Biochemist: The target is a DUF4468 domain-containing protein from the Chryseobacterium group: MKTKLFLLTFLTLTTLLFGQTAEKIAAVRKKVEAINTEKSYQVKKLDSDYFVNVNNETADGGQELSGYYKNGKLKKIIYSVGISYGMKTCEYFFSNDELIFVFEKQDQFAAINDQSNQGTGLDHTKLTSVYTGRFYFENSKLFSIKQTGKEISNKMYKKSKEAELLKDSKVFRAELEKAKSK

The starting minibinder is: DEDLDFNDMEDAMFYLAALLLRINAGEVPVEAIRSVAGYVTSDPAEQVISAIPDPDKRRQLQELFAEVVEAD

Here is the predicted structure of the unmutated complex.
């Protein structure tokens, strides 16, 4: 009696929740696709010289921040940073001034397999994708994560990742707004 | 266990649902929820936990779930 009621209730609730999540993902993907296919952005770019000269930040292998504006509204941010073993790229997508999606990518330089170098060098002409992460937001809350990659055999830590991505998107937006055009 | 590694938050939610059925059946202790709690969307997870009929198990699961989420 109670077991059959529990199973029915549990199955119905679980099915509804999975269906709602899939619909939310599809809605976000549609908006992201529209943002990515737009070709007439006003683009604002801040490079390593900006970060060193304005924010007094030590260079850490170079960084670049780009903001993509349509009709005065920020639609996308791309942040990239070079590090000794590769590079990291983060893309932030906005709808109605709210973060809706983040894409993270980590690439590594290939190891040089050269006997004279003892295999200690890196081939800075070859990047291999080692991680991608896709983070879906609704009403400023992270509701889905999809990751791939060998280096990131990571446990998902939803709460700290949500706060990190929201904070970073606000910091980058503020940097873009603070910087004035010439 | 050490082999829990989800690339997709929906896979973690499916795992949670299956785990809760086993906990309700007495096959697995309530403490097992700790292994998946950090991988799931909180609002849906709290709703499925609320469906556990045993009030003592339900309360313990809610407390354990909140503990892991807050420790993150």
């Amino acid at each position: 009696m109670k077991t059959k009621l529990f199973l029915l209730t549990f199955l119905t609730l679980t099915t509804l929740l999975f269906g709602q999540t899939a619909e939310k993902i599809a809605a976000v993907r549609k908006k992201v696709e529209a943002i990515n296919t737009e070709k007439s952005y006003q683009v604002k770019k801040l490079d390593s010289d900006y970060f060193v000269n304005v924010n007094n930040e030590t260079a850490d292998g170079g960084q670049e921040l780009s903001g993509y504006y349509k009709n005065g509204k920020l639609k996308k941010i791309i942040y990239s940073v070079g590090i000794s073993y590769g590079m990291k790229t983060c893309e932030y997508f906005f709808s109605n001034d709210e973060l809706i999606f983040v894409f993270e990518k980590q690439d590594q330089f290939a190891a040089i397999n050269d006997q004279s170098n003892q295999g200690t060098g890196l081939d800075h002409t070859k990047l291999t994708s080692v991680y991608t992460g896709r983070f879906y937001f609704e009403n400023s809350k992270l509701f889905s994560i999809k990751q791939t990659g060998k280096e990131i055999s990571n446990k998902m830590y939803k709460k700290s990742k949500e706060a990190e991505l929201l904070k970073d998107s606000k910091v980058f937006r503020a940097e873009l707004e603070k910087a004035k055009s010439k | 266990d050490e082999d829990l590694d989800f690339n997709d938050m929906e896979d973690a939610m499916f795992y949670l649902a299956a785990l809760l059925l086993r906990i309700n059946a007495g096959e697995v202790p309530v403490e097992a929820i700790r292994s998946v709690a950090g991988y799931v969307t909180s609002d849906p997870a709290e709703q499925v936990i609320s469906a556990i009929p045993d009030p003592d198990k339900r309360r313990q699961l809610q407390e354990l779930f909140a503990e892991v989420v807050e420790a993150d």

Structural biologist: Every structure and every effect on binding here is computed, not measured, and reflects how a prediction model judges the interface.

Biochemist: What happens with L4W and D72T, in loops near the binder's two ends?

Structural biologist: The starting binder cannot be placed reliably on the target, so L4 and D72 have no assignable contacts. The pair is predicted to impair binding. Placement stays uncertain, leaving no structural explanation, and the start remains the running best.

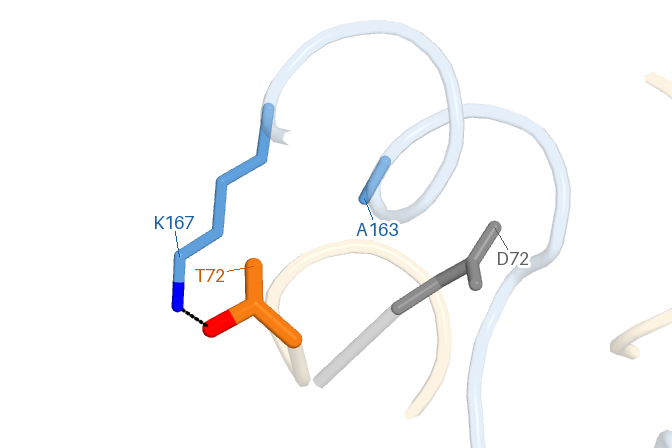
D72T near target A163 and K167, with the old binder overlaid on the new pose, the old side chain gray, the new one orange and target residues blue. In every panel, a dashed line is a polar contact in that particular model; the text counts only contacts that most of the models share.

Biochemist: What about two tyrosines in the binder's loops, D8Y and T41Y?

Structural biologist: Again, neither original residue has dependable contacts. Predicted binding is weaker. This variant also has no clear position on the target, and I cannot separate the two edits' effects. Both are dropped.

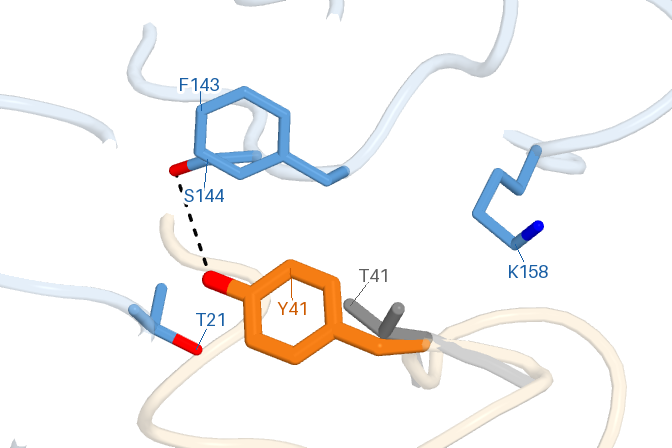
T41Y with target T21, F143, S144 and K158.

Biochemist: And V48L, in the binder's third helix?

Structural biologist: V48 has no identifiable partners in the start. The edit is predicted to improve binding. The complex is now well defined, with L48 resting against the target's helical residues F10, L13, T14 and L17. Leucine reaches farther than valine and suits a helix better, so it probably fills this largely hydrophobic patch more fully. V48L is carried forward.

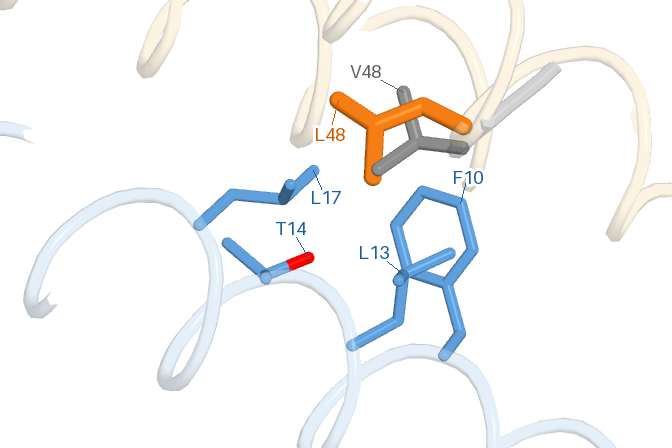
V48L with target F10, L13, T14 and L17.

Biochemist: What does E10N do in the binder's first helix?

Structural biologist: E10 lies against target T21, hydrogen-bonds to S144 and forms a salt bridge with K146. With asparagine, predicted binding is far weaker, and the binder no longer docks convincingly. A shorter, neutral side chain cannot keep the salt bridge and may not reach the serine. E10 stays.

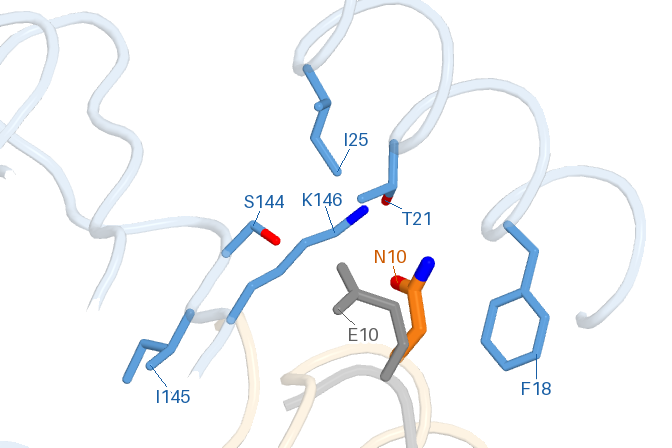
E10N with target residues including F18, T21, S144 and K146.

Biochemist: How about D72N, at the binder's C terminus?

Structural biologist: D72 only grazes target K159. Predicted binding is essentially unchanged. Asparagine makes the same marginal contact, which suggests the side chain's charge contributes little here. The running best keeps D72.

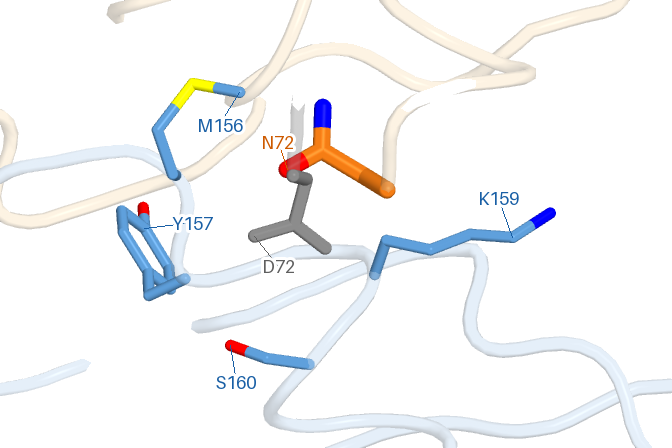
D72N with target M156, Y157, K159 and S160.

Biochemist: What comes of S42L, at the start of the binder's third helix?

Structural biologist: S42 is just within reach of target K158. Leucine is predicted to improve binding and joins L48 in the running best. It too only brushes K158, so the contacts do not explain the gain.

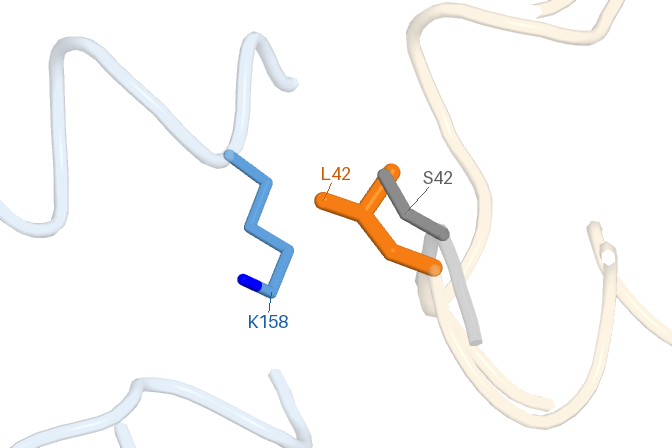
S42L with target K158.

Biochemist: And N7G, in the loop before the binder's first helix?

Structural biologist: The backbone of N7 hydrogen-bonds to the backbone of target Q147, in a strand. Glycine is predicted to impair binding, so N7 is retained. The bond survives, but glycine's flexibility may make the loop costlier to hold in position.

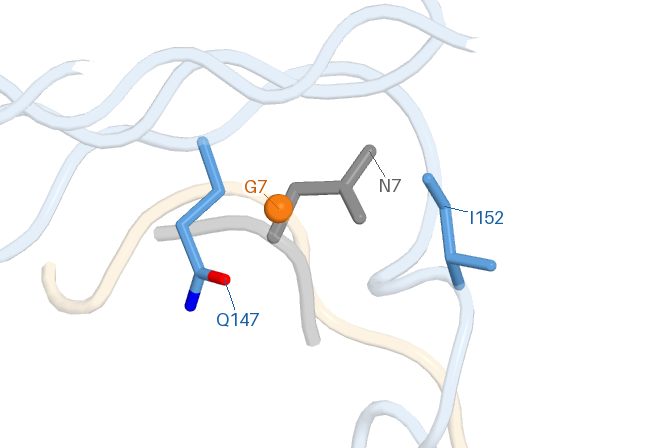
N7G with target Q147 and I152.

Biochemist: How does the binder respond to L48Q?

Structural biologist: L48 sits among target F10, L13, T14 and L17. Predicted binding is much weaker with glutamine, and the arrangement of the complex becomes uncertain. Burying a polar amide there is probably costly. Taken with valine's result, this suggests that the site needs both reach and hydrophobicity. Leucine stays.

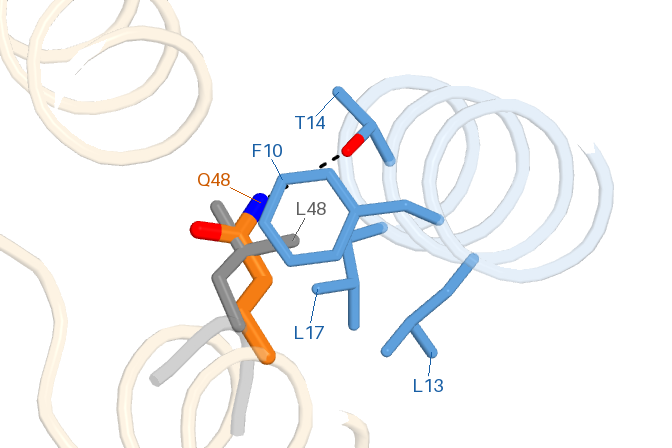
L48Q with target F10, L13, T14 and L17.

Biochemist: What if the binder takes T41D and L42E together?

Structural biologist: T41, in a loop, leans on target F143 and hydrogen-bonds to its backbone, while L42 skims K158. The pair is predicted to improve binding, and both edits are kept. D41 still touches F143 without the hydrogen bond, and E42 forms a salt bridge with K158. Elsewhere, binder D8 gains a hydrogen bond to the backbone of target Q147, and binder F14 loses contact with target F18. The new charge pair is a plausible contributor, but neither edit is isolated.

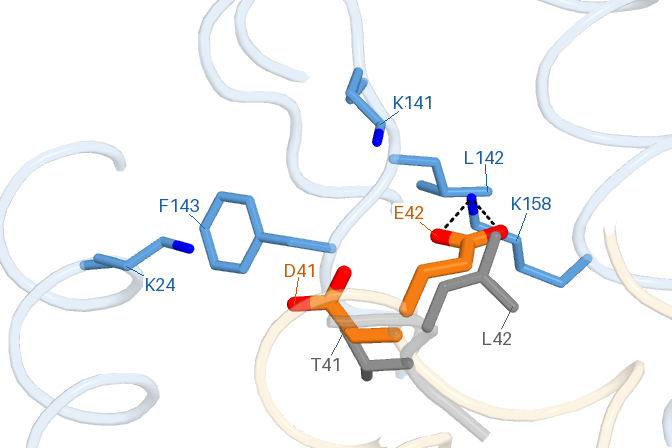
T41D and L42E with target K24, K141, L142, F143 and K158.

Biochemist: What about D41N in that binder loop?

Structural biologist: D41 rests against target F143. Predicted binding is stronger with asparagine, although the contact is the same. Perhaps a neutral amide is easier than a charged carboxylate to accommodate beside an aromatic ring. The running best now carries N41, E42 and L48.

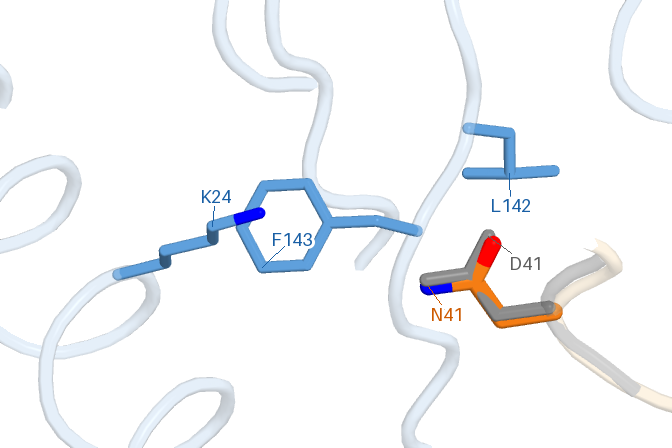
D41N with target K24, L142 and F143.

Biochemist: And an aromatic side chain there, N41F?

Structural biologist: N41's partner is target F143. The edit is predicted to impair binding severely and is dropped. Phenylalanine touches both F143 and S144, but binder M9 loses target F143, binder Y39 loses target Y157, and binder E42 loses its salt bridge. The bulky ring seems to gain local contact by disturbing the surrounding interface.

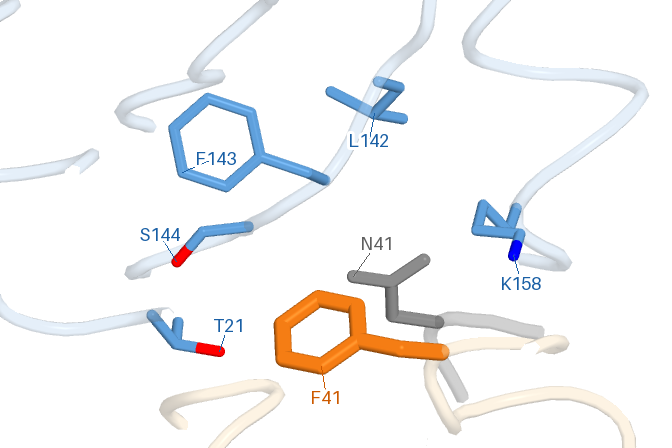
N41F with target T21, L142, F143, S144 and K158.

Biochemist: How does the binder fare with E10L?

Structural biologist: In the running best, E10 contacts target F18 and has its hydrogen bond to S144 and salt bridge with K146. Leucine makes predicted binding far weaker, leaving no trustworthy placement. It can form neither polar interaction. Together with E10N, this points to a need for glutamate's charge and length, and E10 is kept.

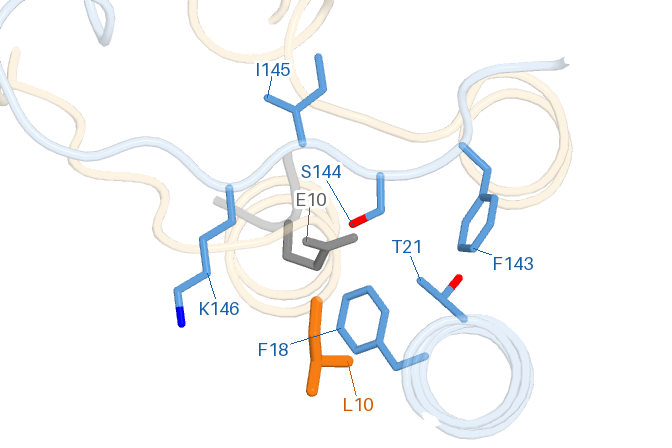
E10L with target residues including F18, S144 and K146.

Biochemist: What about G38A in the binder's second helix, with I52L in a loop?

Structural biologist: G38 shares a backbone hydrogen bond with target K158, and I52 has a glancing contact with target F6. Predicted binding stays about level. A38 keeps the bond and meets target Y157, L52 settles against F6, and binder Y39 picks up target K155. The added contacts bring no evident net benefit, and neither edit is carried forward.

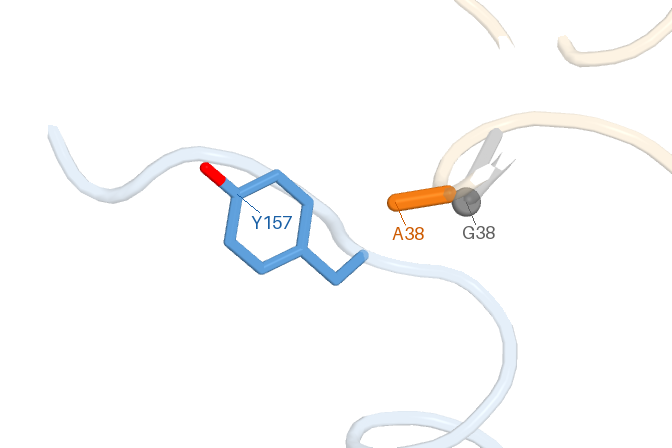
G38A with target Y157.

Biochemist: What does N41V do to the binder?

Structural biologist: It replaces the asparagine beside target F143, and predicted binding is much weaker. Valine keeps that contact, but binder M9 and Y39 come away from target F143 and Y157, respectively. Binder D8 trades its hydrogen bond to target Q147 for a salt bridge with K146. Since valine is small, bulk cannot be the whole story; the loop may need asparagine's polarity or backbone preferences. N41 stays.

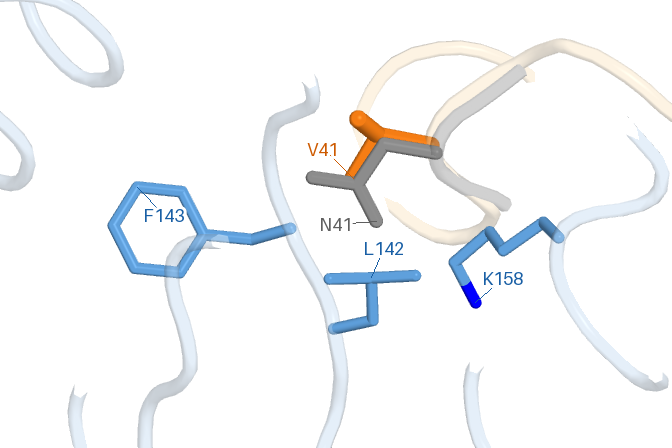
N41V with target L142, F143 and K158.

Biochemist: And Q47I, in the binder's third helix?

Structural biologist: Q47 lies against target L17. Isoleucine is predicted to impair binding and is not adopted. It reaches L13 as well as L17, but binder D8 loses its bond to target Q147, and binder E10 shifts from target F18 to T21. The extra hydrophobic contact may nudge the binder out of alignment elsewhere.

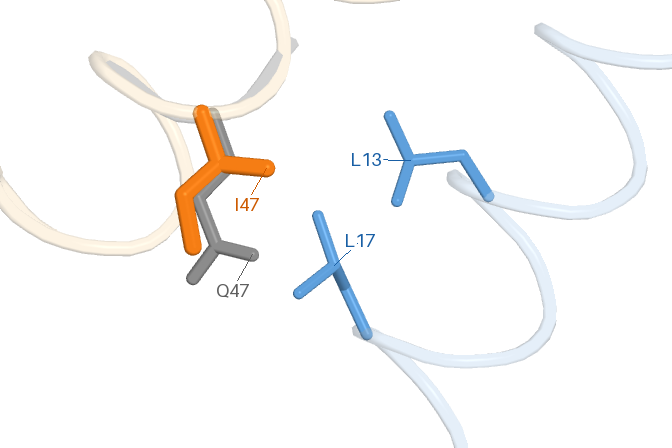
Q47I with target L13 and L17.

Biochemist: How does the binder edit N7S compare?

Structural biologist: N7 holds target Q147 through a bond between their backbones. With serine, there is no appreciable change in predicted binding, and that bond persists. This fits the idea that the exact side chain matters less than avoiding glycine's flexibility. The running best retains N7.

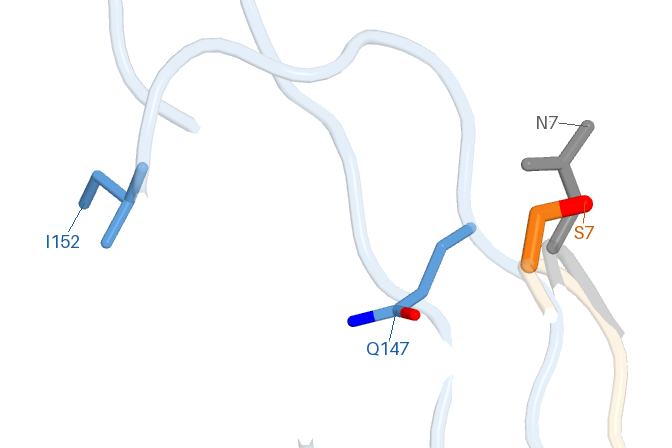
N7S with target Q147 and I152.

Biochemist: What happens with proline in the binder, as N41P?

Structural biologist: N41 sits against target F143. Predicted binding is weaker with proline, so asparagine remains. P41 still touches F143, and binder E10 gains target T21, but E42's salt bridge to target K158 disappears. Binder D8 again swaps target Q147 for a salt bridge with K146. Proline's constrained backbone may reshape the loop and misdirect neighboring E42.

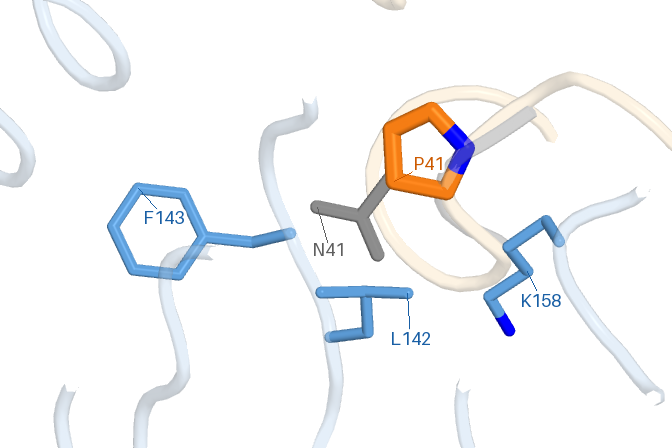
N41P with target L142, F143 and K158.

Biochemist: And N24F, in the binder's first helix?

Structural biologist: N24 contacts target F6. Predicted binding is about the same. Phenylalanine meets that same residue, and pairing the two rings apparently adds little, so the edit is not kept.

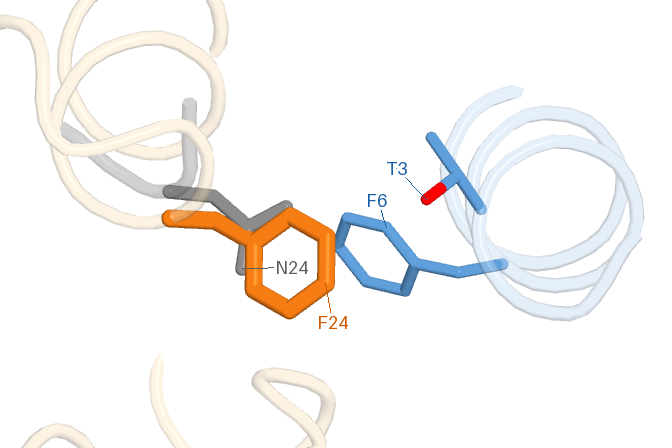
N24F with target T3 and F6.

Biochemist: Which design is best overall?

Structural biologist: The one with T41N, S42E and V48L relative to the start. Its predicted binding is far stronger than the start's, and its interface is modelled with confidence. Its sequence is: DEDLDFNDMEDAMFYLAALLLRINAGEVPVEAIRSVAGYVNEDPAEQLISAIPDPDKRRQLQELFAEVVEAD

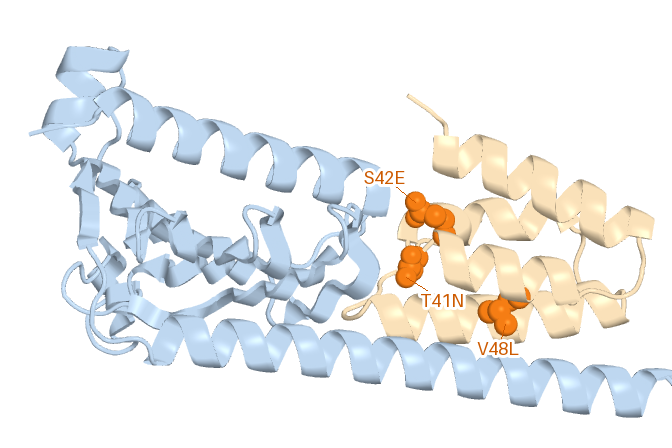
The whole final complex, with the target pale blue, the binder pale orange and side chains that differ from the start as orange spheres.

Biochemist: So what does this target want from a binder?

Structural biologist: The predictions favor hydrophobic coverage of the target's helical face from F6 to F18. Binder position 48 is central, and leucine is preferred there to shorter valine or polar glutamine. Binder M13, A17, L20, L21 and A51 also cover that face, although no variant tests them.

Along the target's strands, they favor glutamate at binder position 10, to engage target S144 and K146. Backbone hydrogen bonds join binder N7, M9 and G38 to target Q147, I145 and K158, respectively. At binder position 41, beside target F143, small, neutral, polar asparagine fares best. Glutamate at binder position 42 pairs with target K158, though its separate contribution is unknown.

In the binder, the predictions argue against asparagine or leucine at 10, glycine at 7, isoleucine at 47, and phenylalanine, valine or proline at 41. Extra hydrophobic contact is no guarantee of stronger predicted binding, especially when it displaces existing hydrogen bonds and salt bridges.